The target is a bacterial DUF6429 domain-containing protein, with the sequence: MDKIKDEDSVQISNAKIDAKDALEELTLMLLYLTRFYFDNYCKKENIFSSWKSYDFDTLNKLDDADFIIQSRRSYKIKSVTLTDSGVEKARELLAKYGIEEKTQS

The starting nanobody, numbered sequentially like the target, is: QVKLQESGGGLVQPGESLTLSCAVSVRDFKYYELGWYRQAPGKQREMVASILPNGYTDYLDSVKGRFTVSRDNTKNTVKLQMNSLKPEDTAIYYCNAYLSHKRGEYDYWGQGTQVTVSS

Predicted structure:
Amino acid sequence: MDKIKDEDSVQISNAKIDAKDALEELTLMLLYLTRFYFDNYCKKENIFSSWKSYDFDTLNKLDDADFIIQSRRSYKIKSVTLTDSGVEKARELLAKYGIEEKTQS
Amino acid sequence: QVKLQESGGGLVQPGESLTLSCAVSVRDFKYYELGWYRQAPGKQREMVASILPNGYTDYLDSVKGRFTVSRDNTKNTVKLQMNSLKPEDTAIYYCNAYLSHKRGEYDYWGQGTQVTVSS
Repeated sequence: MDKIKDEDSVQISNAKIDAKDALEELTLMLLYLTRFYFDNYCKKENIFSSWKSYDFDTLNKLDDADFIIQSRRSYKIKSVTLTDSGVEKARELLAKYGIEEKTQS
Repeated sequence: QVKLQESGGGLVQPGESLTLSCAVSVRDFKYYELGWYRQAPGKQREMVASILPNGYTDYLDSVKGRFTVSRDNTKNTVKLQMNSLKPEDTAIYYCNAYLSHKRGEYDYWGQGTQVTVSS
């Protein structure tokens, strides 16, 4: 988004959310919907992981908001950890967008 | 007061084993990325082993298969089992606890424990 700067950008008068905020919300929902446990240890500890293939600035903002945790070696580590607050925020967003999920726990 | 206290270092013969342990006094320990780093004389500090909150482990190539990192979230400890030790493993070993959180990074280091493998 920041790399596109011209007068042809789409503007709408009834926008509910700007594109930057939507990217953050959509990314968190994607991370949540694709979450998994690496192993039985993670399942017992309720530690959710998700693969990261998303914009680094967006992931950093989700980290800053305490929704995900990234490794120090984030350039090499292909996963992030969802925090409890990230899970709760994602569920709130799913409800906001009318997205039904099957039994989760 | 956050404290990381390493233990288990010492002088050993080649082929012997040591277990390093680190007690980490932080809240929310399960969210910390934990690791062991080492620094030999005249060299830069290097990552030896790391273990993520999700249990994923990563190792320096030269120690893979010989060293095993583990964590115990109930005791707030991270351990490094070092088998088949070689003179090249001689270094000061540092415990590290890292968390990217909110508007900052929490990056805590122990004071180090010496491991010496006689040549």

Every structure and every statement about binding here comes from computation rather than measurement.

The first variant combines L52→Y in CDR2 with N96→Q in CDR3, which pushes predicted binding upward. Y52 keeps the leucine's contact with target I77 and also reaches S74. Q96 hydrogen-bonds to target R73 instead of R72, and the salt bridge to R73 passes from binder D58 to E33. Both mutations enter the current lead.

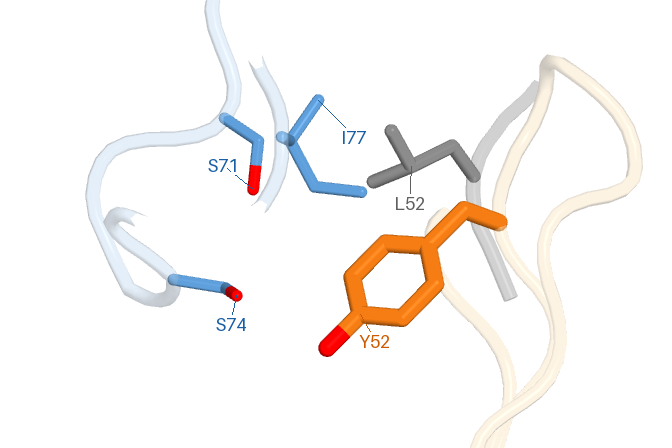
L52→Y beside target S71, S74 and I77, with the old side chain gray, the new one orange and target residues blue. Throughout, dashed lines are the polar contacts of just the one model drawn; only those that persist from model to model count as bonds in the text.

In silico, N54→E in CDR2 should lower affinity. The asparagine rests against target F38, whereas with glutamate the binder finds no reliable placement, leaving no contacts to explain the loss. N54 stays.

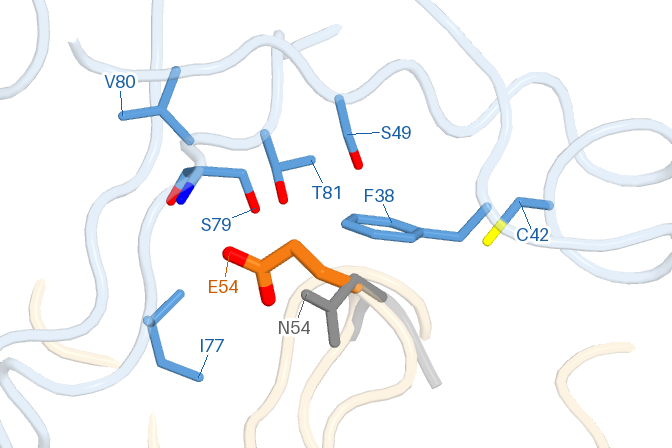
N54→E with target F38, I77 and S79.

K30→Y in CDR1 is predicted to render the binder more potent. The lysine touches target I47 and hydrogen-bonds to the backbone of E45. Tyrosine gives up that bond but lies against Y41, C42 and I47, a largely nonpolar patch that probably suits a broad ring better. Y30 is carried forward.

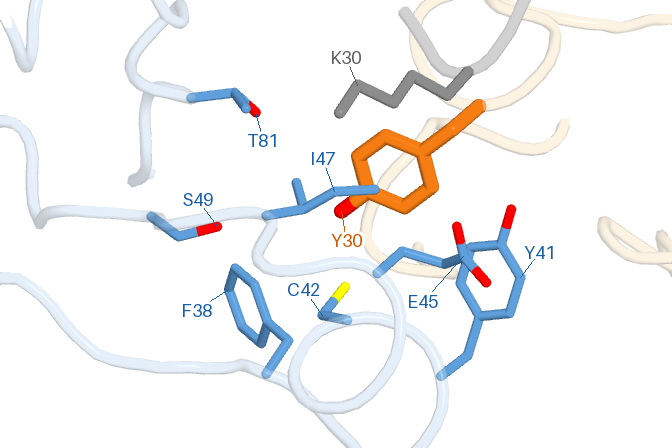
K30→Y with target Y41, C42, E45 and I47.

Together, N54→E and H101→R in CDR3 move computed binding upward. E54 retains contact with target F38 and a hydrogen bond to S79, and adds I77. R101 trades the histidine's hydrogen bonds to target D63, D66 and I68 for a salt bridge with D66, still touching I69. Both are kept. Since E54 fares worse alone in an earlier background, its value may depend on Y30 or R101.

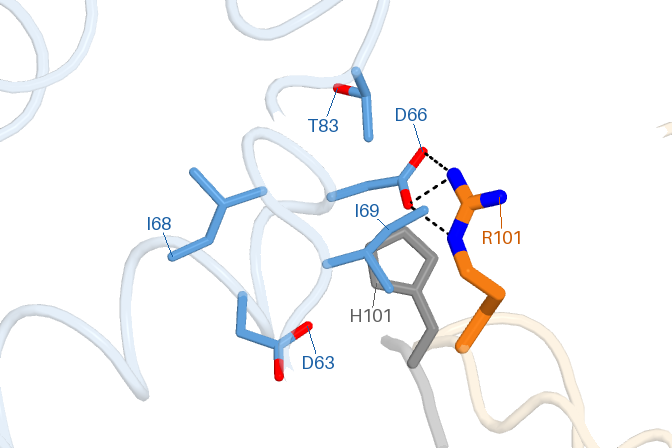
H101→R with target D63, D66, I68 and I69.

In silico, Y31→S in CDR1 with R101→Y should lower affinity sharply, and no dependable pose emerges. In the current lead, Y31 covers target I69 and T81, while R101 pairs with D66. Losing the ring, the charge or both may be responsible, and the variant is dropped.

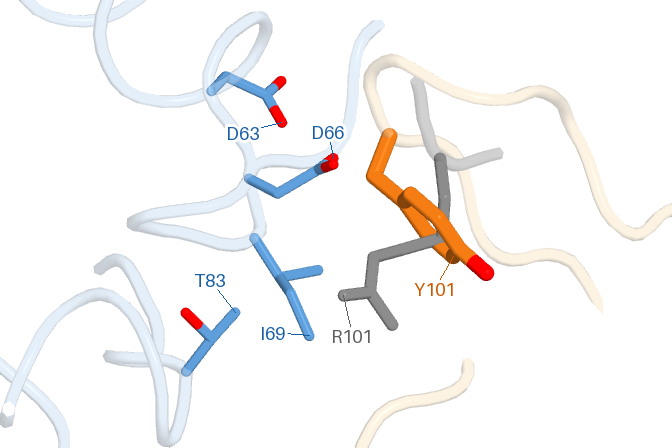
R101→Y near target D66 and I69.

Y31→D with K102→R in CDR3 renders the modelled binder far less potent. The pose shifts. D31 hydrogen-bonds to target T81 but sets a charge against nonpolar I69. R102 turns the lysine's contact with target D64 into a salt bridge, yet approaches the like-charged R72. These mismatches may outweigh the new bonds, and neither mutation is kept.

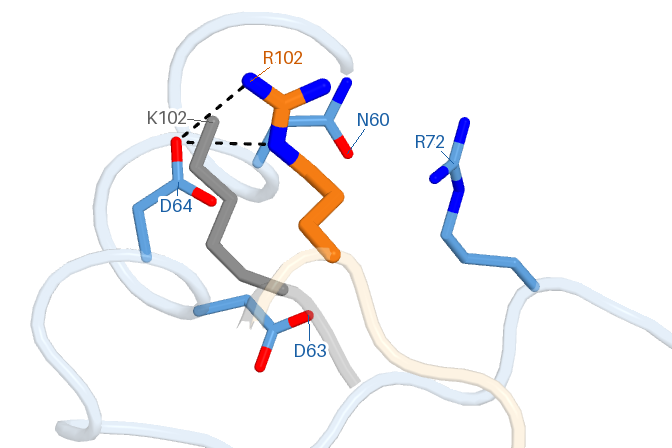
K102→R near target D64 and R72, with the old binder laid onto the new pose.

The paired reversions Y30→K and Y52→L drive predicted binding steeply downward. In a shifted pose, K30 regains the backbone bond to target E45 but loses Y41 and C42, while L52 holds I77 without S71 or S74. New polar contacts elsewhere apparently cannot replace the two rings, so both tyrosines stay.

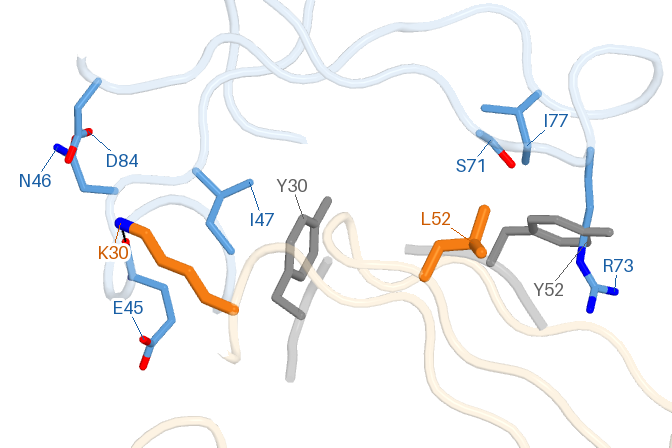
Y30→K and Y52→L with target E45, I47, S71 and I77.

Y52→R with E54→Q is expected to reduce affinity greatly, and the complex has no convincing arrangement. The original residues both lie against target I77. Adding a positive charge and removing a negative one near target R73 and K76 could be unfavorable, although no contacts confirm this. The current lead stands.

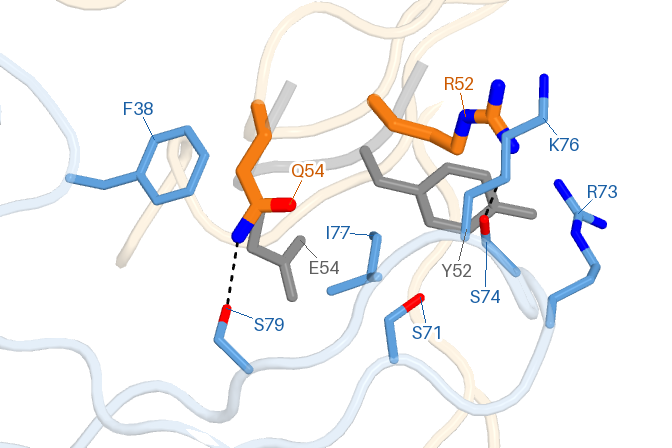
Y52→R and E54→Q near target R73, K76 and I77.

D28→N in CDR1 with G104→K in CDR3 makes the binder more potent in the prediction. Neither position touches the target consistently, before or after, but neighboring binder R103 gains a salt bridge with target D64. The effect may be indirect, through loop shape or overall charge. Both mutations join the current lead.

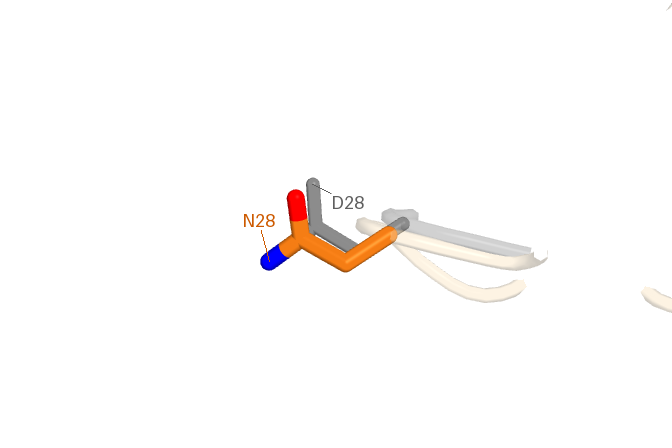
D28→N, with no target residue close enough to draw.

Y31→V with Q96→R pushes computed binding far downward. Valine still touches target I69 and T81, but R96 loses the glutamine's hydrogen bond to R73 and finds no stable partner. Binder E33 and Y98 also lose R73, suggesting that the added positive charge disrupts this cluster, though the smaller valine may contribute. Both are discarded.

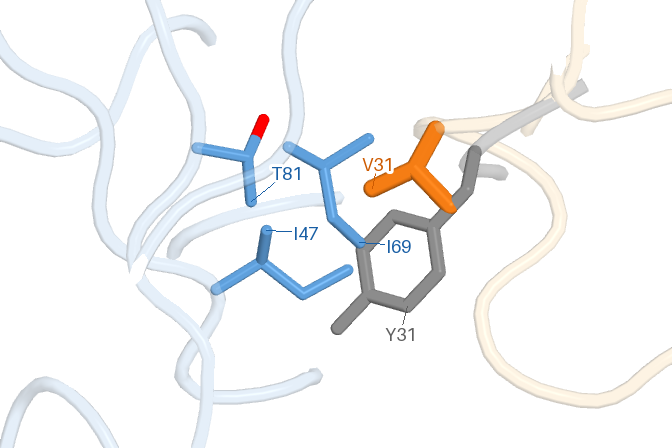
Y31→V with target I69 and T81.

In silico, Y30→F with Y56→T in CDR2 should lower affinity. F30 still meets target Y41, C42 and I47, T56 still meets K76 and I77, and binder D58 even gains a salt bridge with K76. The contacts do not explain the decline, and the tyrosines remain.

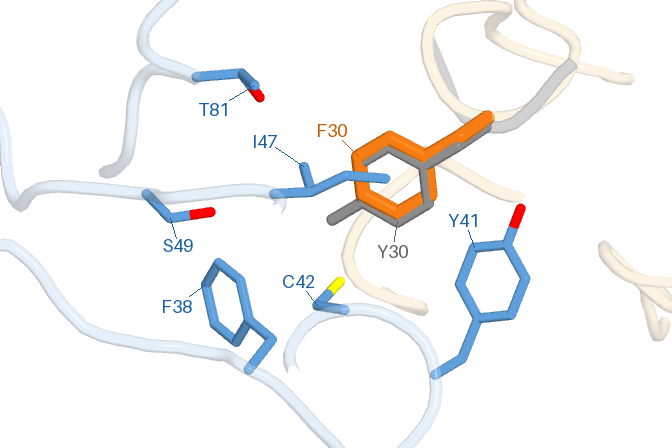
Y30→F with target Y41, C42 and I47.

Y56→R with K102→V leaves the binder much less potent by prediction. R56 keeps the tyrosine's neighbors, target K76 and I77, but brings like charges together at K76. Position 102 moves from target D66 to N60, D63 and D64, where valine offers no complementary charge. Either change could be costly, and neither is retained.

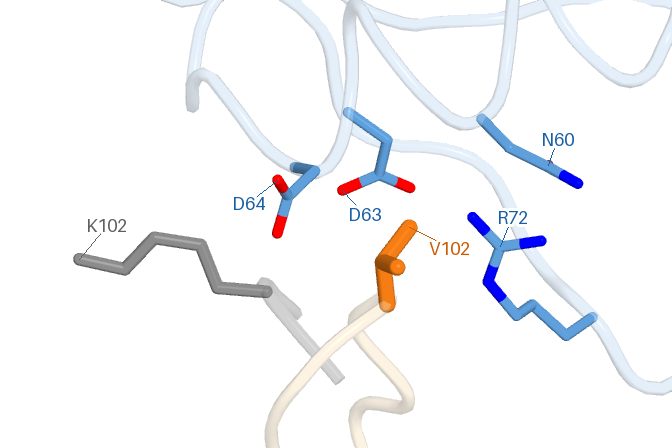
K102→V near target N60, D63 and D64, with the old binder laid onto the new pose.

Alone, Y30→V sends modelled binding sharply downward. Valine retains target I47 but loses Y41 and C42. Nonpolar character thus seems insufficient without the reach to span the patch, and Y30 stays.

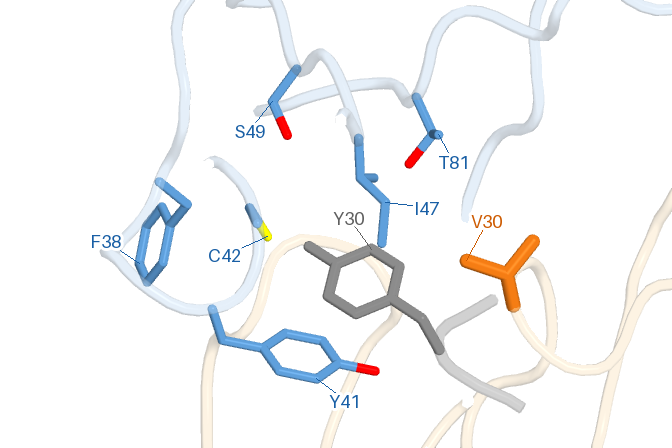
Y30→V with target Y41, C42 and I47.

E33→S in CDR1 with E54→D should, by computation, lower affinity substantially. S33 only grazes target S71, losing the glutamate's hydrogen bond there and its salt bridge with R73. D54 keeps target F38 and bonds to S79 but loses I77. Both shorter side chains may simply fall short, and the glutamates are kept.

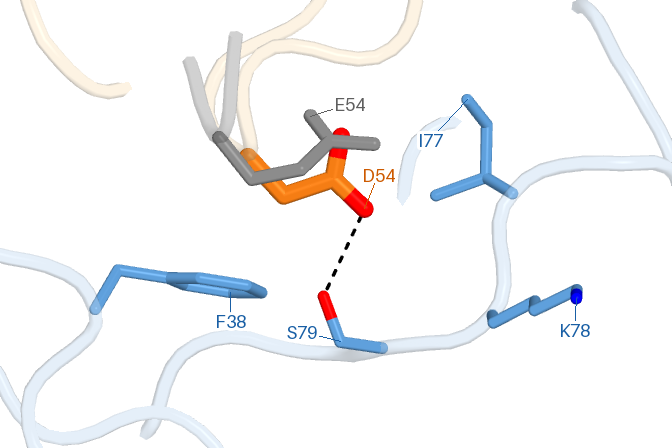
E54→D with target F38, I77 and S79.

Y52→S renders the binder far less potent in the model. Serine loses target S74 and scarcely reaches I77. Binder E33, E54 and Y56 also lose contacts with target R73, I77 and K76, respectively, so the ring may support its neighbors. The current lead is unchanged.

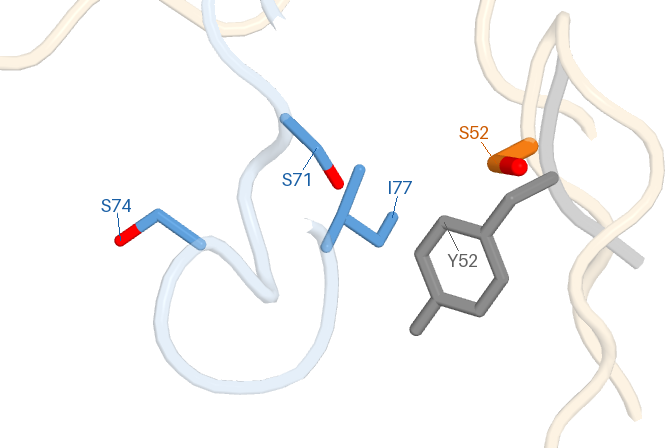
Y52→S with target S71, S74 and I77.

E33→Q with S100→E in CDR3 shifts predicted binding downward. E100 converts the serine's contact with target R72 into a salt bridge, but neutral Q33 loses S71 and only brushes R73, while binder Q96 loses its bond to R73. The new ion pair apparently does not compensate, and the variant is set aside.

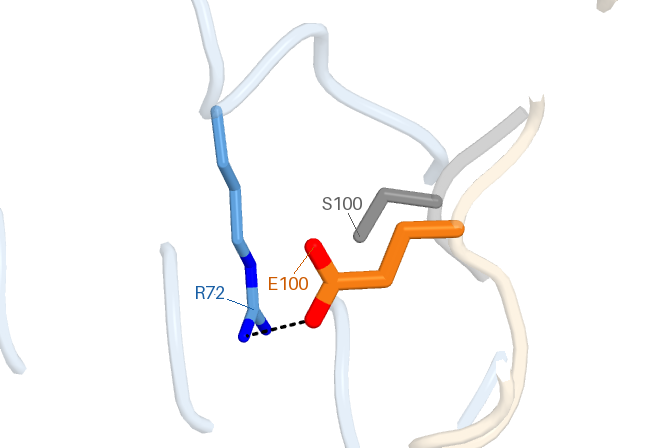
S100→E with target R72.

In silico, Y52→L alone should lower affinity considerably. Leucine preserves contact with target I77 but not S74. As with serine, the result suggests that this position needs the tyrosine's breadth, and Y52 remains.

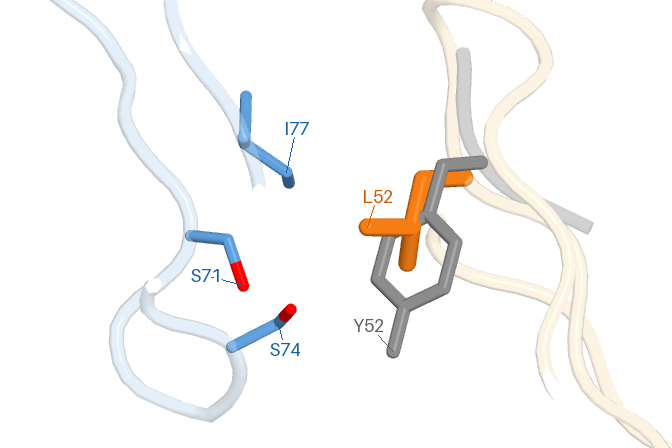
Y52→L with target S71, S74 and I77.

The best design carries D28→N, K30→Y, L52→Y, N54→E, N96→Q, H101→R and G104→K. It has a confidently modelled interface and is predicted to bind far better than the starting nanobody.

Its sequence is: QVKLQESGGGLVQPGESLTLSCAVSVRNFYYYELGWYRQAPGKQREMVASIYPEGYTDYLDSVKGRFTVSRDNTKNTVKLQMNSLKPEDTAIYYCQAYLSRKRKEYDYWGQGTQVTVSS

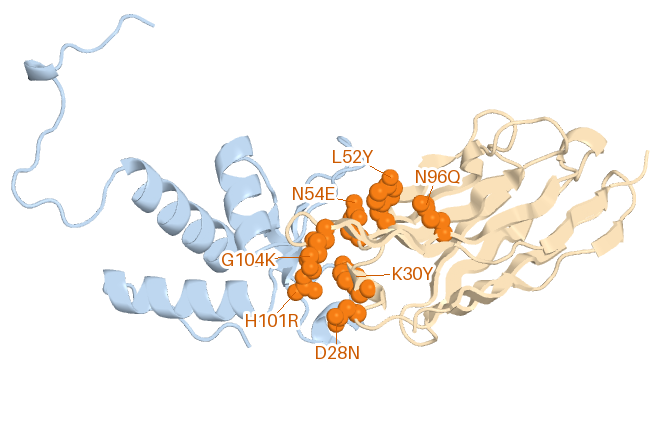
The final complex, with the target pale blue, the binder pale orange and side chains that differ from the start as orange spheres.

For this target, the predictions favor broad aromatic side chains supported by well-placed charges. The clearest preferences, each tested by single mutations, are tyrosine at binder position 30, spanning target Y41, C42 and I47, and tyrosine at 52, spanning target S74 and I77. Evidence from paired mutations supports keeping binder Y31 over target I69 and T81, Y56 against K76 and I77, and E54 against F38 and I77.

The target's basic loop favors an acidic or neutral partner: binder E33 engages target S71 and R73, with binder Q96 and Y98 also holding R73. The acidic patch favors positive CDR3 residues, with binder R101 pairing with target D66 and binder R103 with target D64. The predictions argue against shrinking the tyrosines, shortening or neutralizing E33, and placing arginines near target R72, R73 or K76. An extra salt bridge does not ensure better predicted binding when these contacts are disturbed.